# Substitutions in an antibody Fv against hydroxymyristoyl-ACP dehydratase

An aspartate in a short loop between two strands marks this site on a gammaproteobacterial hydroxymyristoyl-ACP dehydratase. All structures and binding effects here are computed, not measured.

Target: MPATHSPPRARHCAGAQVPAGHPCLAGHFPGNPVVPAVVLLERVLDALHAWRGPQWRLHRIVAAKFVSALRPDERFDIELTMDGTRLDFRCQSDGRLLAHGSWEVAQ

Starting Fv: VH: EVQLVESGGGLVQPGRSLKLSCLASGSTSSIGSMKWIRQAPGKGLEWVASINDNGDKTYYADTVKGRFTISRDNARNTLYLQMTSLRSEDTALYYCAASVFSTTEPFRQFWGPGTVVTVSS VL: EIVLTQSPTTMAASPGEKVTLNCLASSSISDVTWYQQKSGASPKLWIYGTDELASGVPNRFSGSGSGTSYSLAISSMEAEDVATYYCLHRSPNGLRTFGAGTKLELK

Structure prediction before any mutation:
């Protein structure tokens, strides 16, 4: 008989936005505001906490790539996939990839 | 699920105006950005214009800038394309497309069947 | 301005063959989106963020690439995969560019 399917990975999606008035935009960059990479990763952690609970912590960054800038007030999605303690994330805005990576998470 | 239906296409002479509409139905509260894409007979896809969720940011291809205006009425779930100074190269099937942001599902995009615009003397 | 060059213009494949469709950008870009269009039908979102399959897309499809070179692959051609495939890039300033498409036929 045909083989059974692999079990699906746990997956979660969350919408996010960094408003034009956000304090992180001061100094990033005058006349050309872009959202700093660390703020994007904070929103990824917020999405993980909303999904799995605040007890989960970032243990180690396995990979993180930032491929396109996020503008203030630009709506974007955070797509999470979790397999054990491995968290894969993707941030995209209307199909345009902003960032992606993998974390080891604990607890 | 979102369904899109375009209307307002037809045969017009060069230099004239035409207004396209796209009515969205179904789970319309989750619709984000909307777009017009066109396809000339036997040709590929060409992006025309886009508008963000609340309608305050609009974007246009260079080929239509200054002649076409994209707008939306969220109370009526309708996207518009006001076309002026039409040219024969604007002849195409005009698609409406909508992107959907969801807290429970991955990114999705829905397309209508299109409305035909023919610009000919 | 970004130009996307798709190759080949037309390709034929027998059932079960591996298929690779290429999208070359005129300068480095963050990612591409792929659309499938069957004859007489509206386009469908197929792959976004370079390698994320849209809902309902069979796992035999994959996307890859970085910089200027991107591809869509089918691990095993099926008759239902006959279509024209377009790549698209959305710049951070909101402009969108399609490639001219690759027509995939059954051999």
């Amino acid at each position: 008989m045909p083989a059974t399917h692999s079990p699906p990975r746990a997956r979660h999606c969350a919408g996010a936005q960094v408003p034009a008035g956000h304090p992180c935009l001061a100094g990033h960059f005058p006349g050309n505001p872009v959202v700093p990479a660390v703020v994007l990763l904070e929103r990824v952690l917020d999405a993980l906490h909303a999904w799995r609970g605040p007890q989960w912590r970032l243990h180690r960054i396995v990979a993180a790539k930032f491929v396109s800038a996020l503008r203030p007030d630009e709506r974007f999605d955070i797509e999470l996939t979790m397999d054990g303690t491995r968290l894969d994330f993707r941030c995209q805005s209307d199909g345009r990839l902003l960032a992606h990576g993998s974390w080891e998470v604990a607890q | 699920e979102v369904q899109l239906v375009e209307s307002g296409g037809g045969l017009v002479q060069p230099g004239r105006s035409l207004k396209l509409s796209c009515l969205a139905s179904g789970s319309t509260s989750s619709i984000g950005s909307m777009k017009w894409i066109r396809q000339a007979p036997g040709k590929g896809l060409e992006w025309v214009a886009s508008i963000n969720d609340n309608g305050d940011k609009t974007y246009y291809a260079d080929t239509v800038k200054g002649r076409f205006t994209i707008s939306r009425d969220n109370a009526r779930n309708t996207l518009y394309l006001q076309m002026t100074s039409l040219r024969s190269e604007d002849t195409a099937l005009y698609y409406c497309a909508a992107s959907v942001f969801s807290t429970t599902e991955p990114f999705r995009q829905f397309w209508g069947p299109g409305t035909v615009v023919t610009v000919s003397s | 301005e970004i130009v996307l060059t798709q190759s080949p213009t037309t390709m034929a494949a027998s059932p079960g063959e591996k298929v690779t469709l290429n999208c070359l950008a005129s300068s480095s870009i963050s990612d591409v989106t792929w659309y499938q269009q069957k004859s007489g039908a509206s386009p469908k979102l197929w792959i976004y963020g370079t390698d994320e399959l849209a809902s309902g897309v069979p796992n035999r499809f994959s996307g890859s690439g970085s910089g200027t070179s991107y591809s869509l692959a089918i691990s095993s051609m099926e008759a239902e995969d006959v279509a024209t495939y377009y790549c698209l890039h959305r710049s951070p300033n909101g402009l969108r560019t399609f490639g001219a498409g690759t027509k995939l036929e059954l051999k």

Numbering is sequential along each chain. That aspartate, target Asp94, initially hydrogen-bonds with heavy-chain Ser33 and Ser99 and forms salt bridges with heavy-chain Lys35 and light-chain Arg96.

## Light-chain Tyr48→Val and Glu52→Tyr

Framework Tyr48 hydrogen-bonds to target Glu79 and rests against Gly95, while Glu52 in CDR-L2 pairs with target Arg11 and Arg90. Relative to the starting design, the variant is predicted to be a far poorer binder. It finds no reliable pose. Losing the hydroxyl and the negative charge could each contribute.

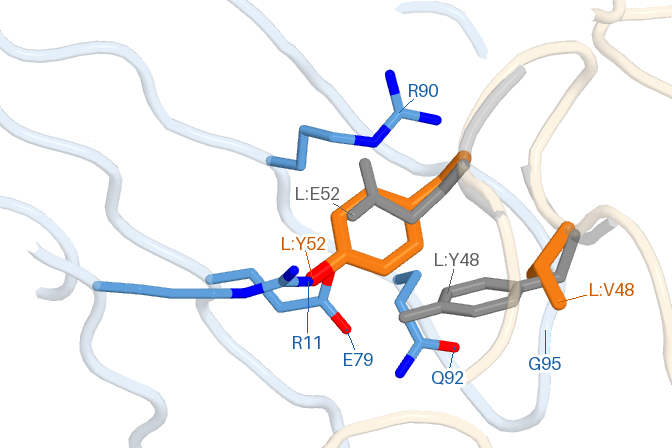
Light-chain Tyr48→Val and Glu52→Tyr on the earlier pose, with old side chains gray, new ones orange, and target residues including Arg11, Glu79 and Arg90 blue. Only one of the repeated predictions is pictured each time, with dashes for its possible hydrogen bonds; some don't hold up in repeat predictions, and the text doesn't count them.

## Heavy-chain Phe107→Tyr

Phe107 in CDR-H3 lies against target Gln92, Asp94 and Gly95. The substitution is computed to be about affinity-neutral, so Phe stays. Tyrosine keeps that packing and hydrogen-bonds to Asp94, while heavy-chain Pro106 leaves target Arg11. The new bonding may only repay the cost of desolvating the hydroxyl.

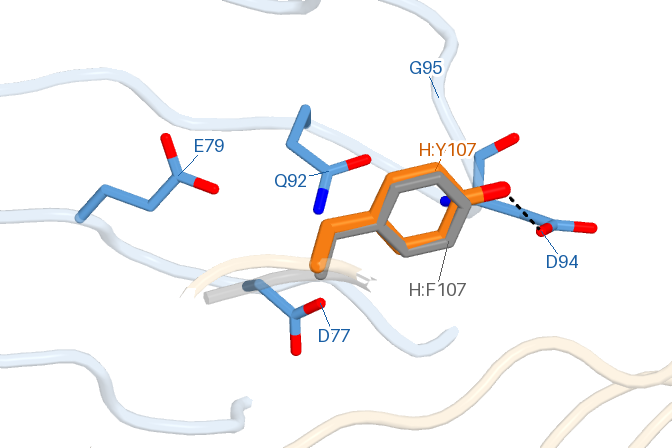
Heavy-chain Phe107→Tyr with target Gln92, Asp94 and Gly95.

## Heavy-chain Phe101→Pro and Phe107→Ile

Both rings belong to CDR-H3, with Phe101 against target Asp77 and Phe107 over the Asp94 loop. The pair is worth a look, because it severely impairs predicted binding. No dependable pose emerges. Proline may distort CDR-H3, and isoleucine lacks a flat face, but their effects cannot be separated.

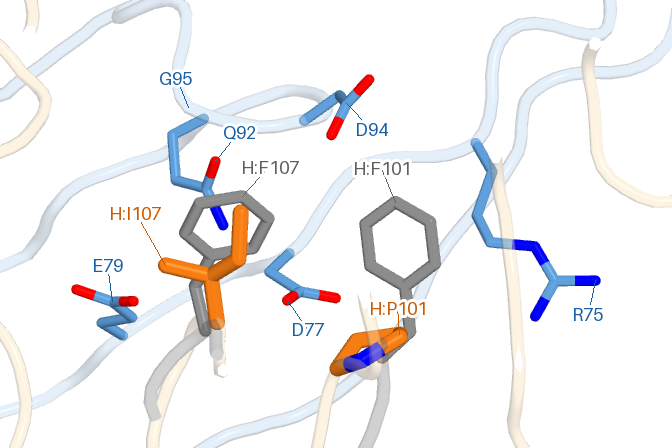
Heavy-chain Phe101→Pro and Phe107→Ile on the earlier pose, with target Asp77 and Asp94.

## Light-chain Gly49→Asp and Arg90→Met

The backbone of Gly49 in CDR-L2 hydrogen-bonds to target Arg90 and Gly95. Light-chain Arg90, in CDR-L3, pairs with target Glu74 and hydrogen-bonds to Ser93. In modelled binding, the result is a large loss relative to the current lead. The pose is unresolved, perhaps through crowding at position 49, loss of the salt bridge, or both.

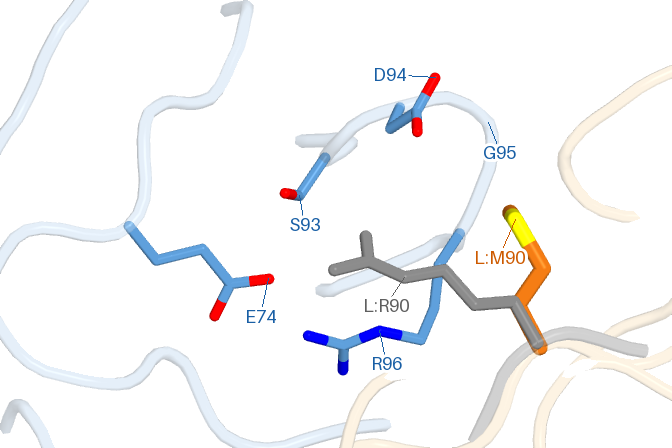
Light-chain Arg90→Met on the earlier pose, with target Glu74 and Ser93.

## Heavy-chain Ser99→Tyr

Ser99 in CDR-H3 hydrogen-bonds to target Asp94. Tyrosine makes the Fv a far poorer predicted binder than the current lead. The variant cannot be placed with confidence, possibly because the ring is too bulky beside the aspartate.

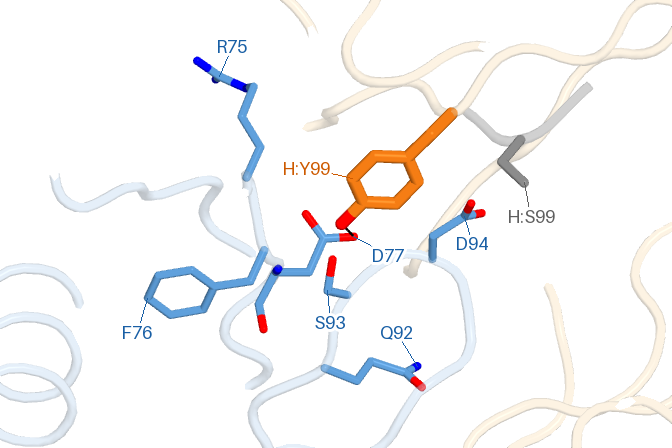
Heavy-chain Ser99→Tyr with target Arg75, Asp77 and Asp94.

## Heavy-chain Phe101→His and Glu105→Ile

In CDR-H3, Phe101 contacts target Asp77, and Glu105 only grazes target Cys13. Together the substitutions are predicted to be affinity-enhancing, and the variant becomes the current lead. His101 keeps the packing and adds a hydrogen bond to Asp77, Ile105 remains peripheral, and heavy-chain Pro106 now meets target Glu79. A polar ring plausibly suits the carboxylate, though removing the charge of Glu105 may also help.

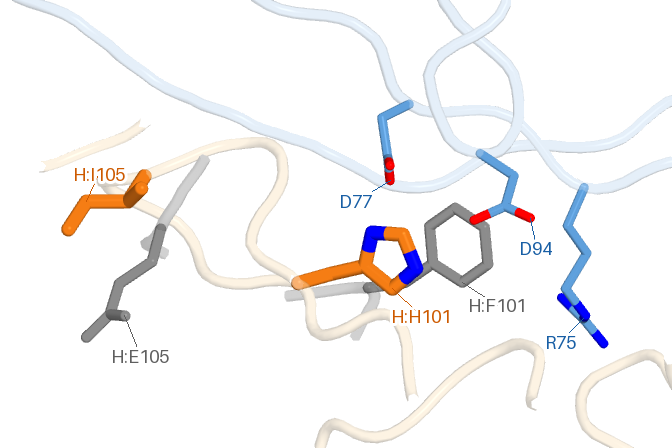
Heavy-chain Phe101→His and Glu105→Ile with target Arg75, Asp77 and Asp94.

## Heavy-chain Asp53→Arg and light-chain Tyr48→Gly

Asp53 in CDR-H2 forms a salt bridge with target Arg75, and Tyr48 contacts target Glu79, Gln92 and Gly95. This combination sharply impairs computed binding. There is no trustworthy pose, but arginine would face a like charge and glycine would leave a gap.

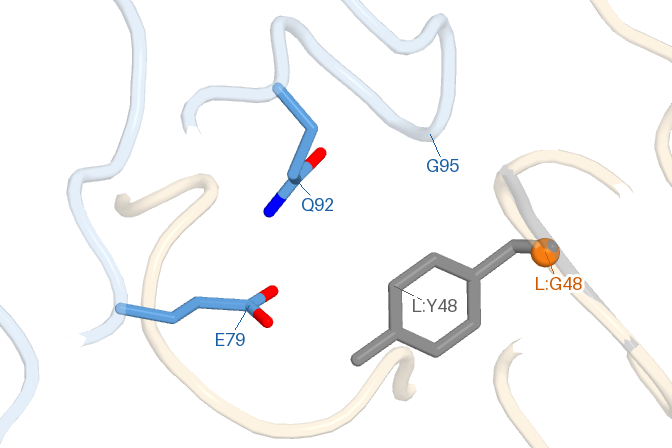
Light-chain Tyr48→Gly on the earlier pose, with target Glu79, Gln92 and Gly95.

## Heavy-chain Thr104→Ser

Thr104 in CDR-H3 just brushes target Arg11 and Cys13. The binding prediction is near parity with the current lead, which is retained. Serine still skims Cys13, so the methyl group probably contributes little.

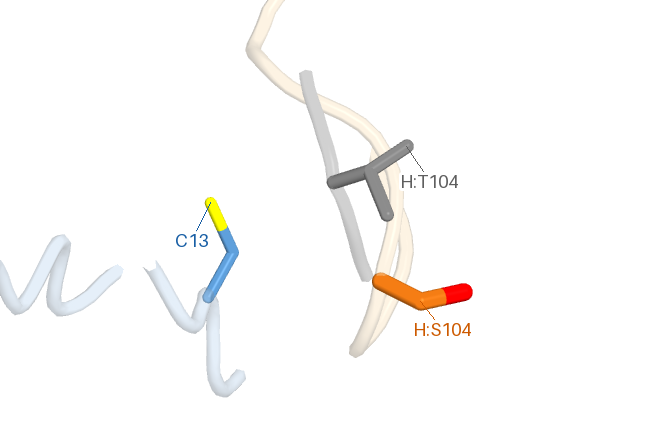
Heavy-chain Thr104→Ser on the variant's pose, with target Cys13.

## Heavy-chain Phe107→Thr

Phe107 still covers target Gln92, Asp94 and Gly95. Relative to the current lead, threonine is expected to give a much poorer binder. No convincing pose remains. Since tyrosine is tolerated, this surface seems to need a broad ring.

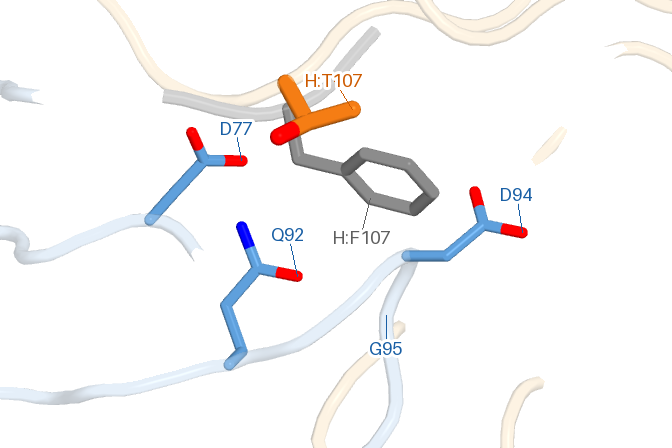
Heavy-chain Phe107→Thr on the earlier pose, with target Gln92, Asp94 and Gly95.

## Light-chain Arg96→Asn

This CDR-L3 arginine forms a salt bridge with target Asp94. The substitution is modelled as affinity-enhancing and joins the current lead. Asn96 makes no persistent target contact. Heavy-chain Lys35 also releases Asp94, and heavy-chain Phe107 leaves target Gln92. In exchange, heavy-chain His101 hydrogen-bonds to Asp94, and heavy-chain Lys57 to the backbone of target Pro72. The benefit therefore seems indirect, arising as the interface resettles.

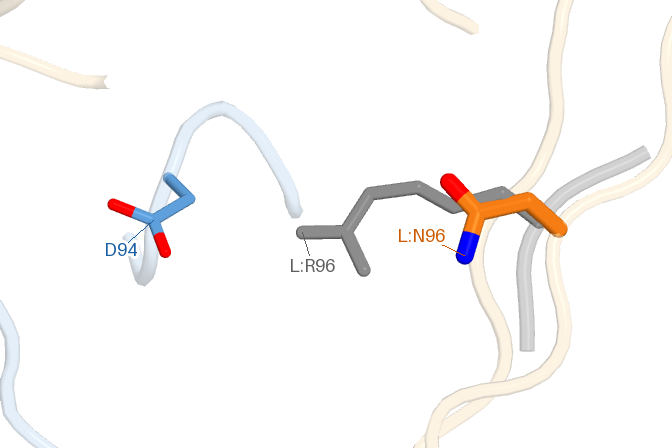
Light-chain Arg96→Asn with target Asp94.

## Light-chain Ser30→His and Gly49→Tyr

Ser30 in CDR-L1 touches target Val67, and the Gly49 backbone bonds to target Arg90 and Gly95. The pair deserves attention, because it greatly impairs predicted binding. Yet His30 hydrogen-bonds to the Val67 backbone, and Tyr49 spreads over target Arg90, Gly95 and Leu97 and bonds to Gln92. The cost may lie in the heavy chain, where Lys57 and His101 lose their newly gained bonds and Pro106 leaves target Glu79.

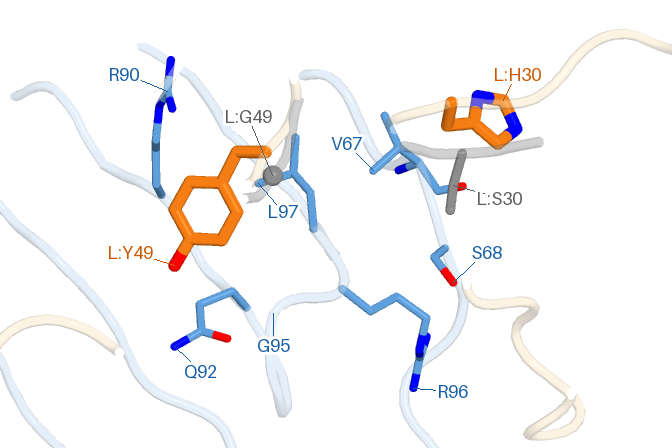
Light-chain Ser30→His and Gly49→Tyr with target Val67, Arg90 and Gln92.

## Heavy-chain Lys57→Leu

Lys57 in CDR-H2 hydrogen-bonds to the backbone of target Pro72. Computed binding shows a loss relative to the current lead. Leucine leans on target Asp73 instead, and heavy-chain His101 loses its bond to target Asp94. A hydrocarbon side chain cannot donate to a carbonyl, which likely explains the decline.

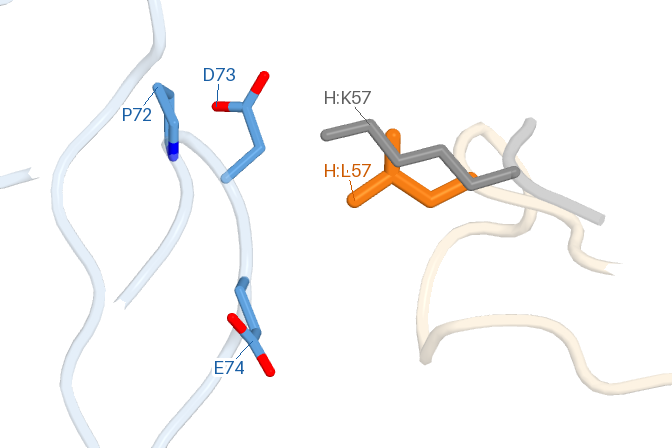
Heavy-chain Lys57→Leu with target Pro72 and Asp73.

## Heavy-chain Gly32→Glu and light-chain Ser91→Trp

Gly32 in CDR-H1 and Ser91 in CDR-L3 scarcely reach target Arg75 and Arg96, respectively. The substitutions make a poorer predicted binder than the current lead. Both new side chains stay marginal, so their own contacts do not explain it. Elsewhere, target Asp94 trades heavy-chain His101 for heavy-chain Lys35 and light-chain Arg90, and heavy-chain Lys57 releases target Pro72.

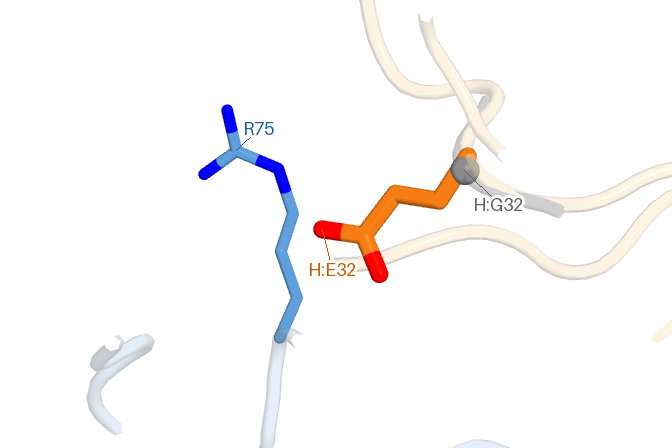
Heavy-chain Gly32→Glu with target Arg75.

## Heavy-chain His101→Asn

His101 sits against target Arg75 and Asp77 and hydrogen-bonds to Asp77 and Asp94. The substitution is predicted to be strongly affinity-reducing. Asparagine merely grazes Arg75, and heavy-chain Lys57 and Pro106 lose contacts, although salt bridges to Asp94 form. Polarity alone is apparently insufficient without the ring's reach and shape.

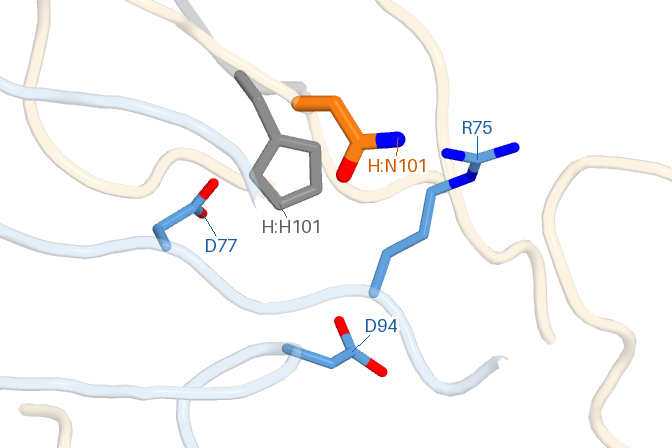
Heavy-chain His101→Asn with target Arg75, Asp77 and Asp94.

## Heavy-chain Ser33→Lys and light-chain Ser30→Ile

Ser33 in CDR-H1 hydrogen-bonds to target Asp94, and Ser30 rests on target Val67. The modelled result is a large loss of binding relative to the current lead. No pose is reliable. Both replacements look chemically complementary, but either may be too large.

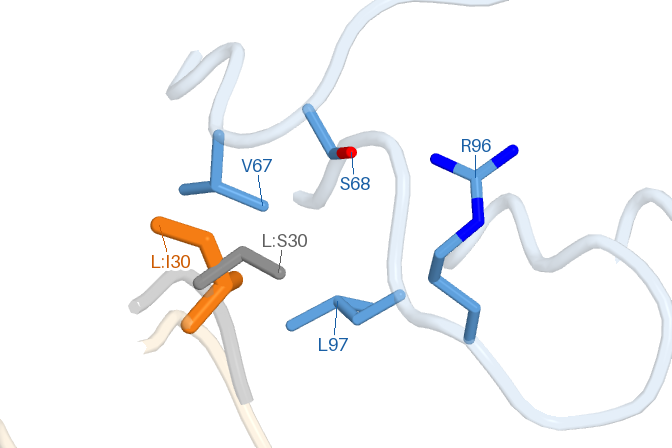
Light-chain Ser30→Ile with target Val67 and Leu97.

## What this target wants

The best design overall carries heavy-chain Phe101→His and Glu105→Ile with light-chain Arg96→Asn. Its interface is confidently modelled, and it is predicted to bind better than the start.

Final Fv: VH: EVQLVESGGGLVQPGRSLKLSCLASGSTSSIGSMKWIRQAPGKGLEWVASINDNGDKTYYADTVKGRFTISRDNARNTLYLQMTSLRSEDTALYYCAASVHSTTIPFRQFWGPGTVVTVSS VL: EIVLTQSPTTMAASPGEKVTLNCLASSSISDVTWYQQKSGASPKLWIYGTDELASGVPNRFSGSGSGTSYSLAISSMEAEDVATYYCLHRSPNGLNTFGAGTKLELK

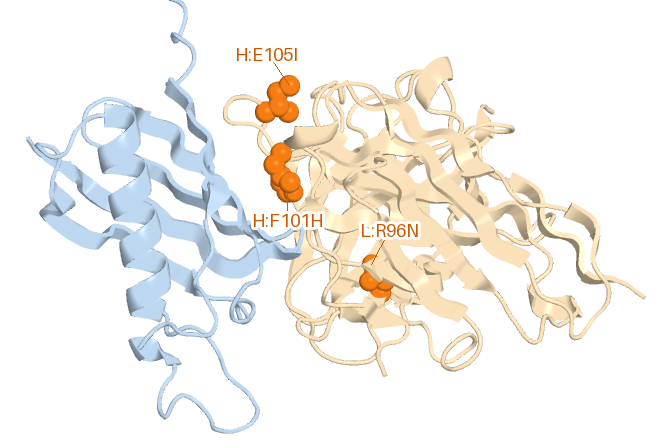
The final complex, with the target pale blue, the binder pale orange and the substituted side chains as orange spheres.

The predictions favor rings in CDR-H3: histidine at heavy-chain 101, linking target Asp77 and Asp94, and phenylalanine or tyrosine at 107. They also favor a small hydroxyl side chain at heavy-chain 99 and a long donor at 57. Target Asp94 appears well served by hydrogen bonds, without a salt bridge.

Other positions change only in pairs, so their support is less direct. The favored interface keeps heavy-chain Ser33, light-chain Ser30, Tyr48 and Gly49, acids at heavy-chain 53 and light-chain 52 facing target arginines, and light-chain Arg90 facing target Glu74. The predictions argue against removing those charge pairs, replacing the contacting rings with non-aromatic side chains, or adding bulk where serine and glycine lie close to the target.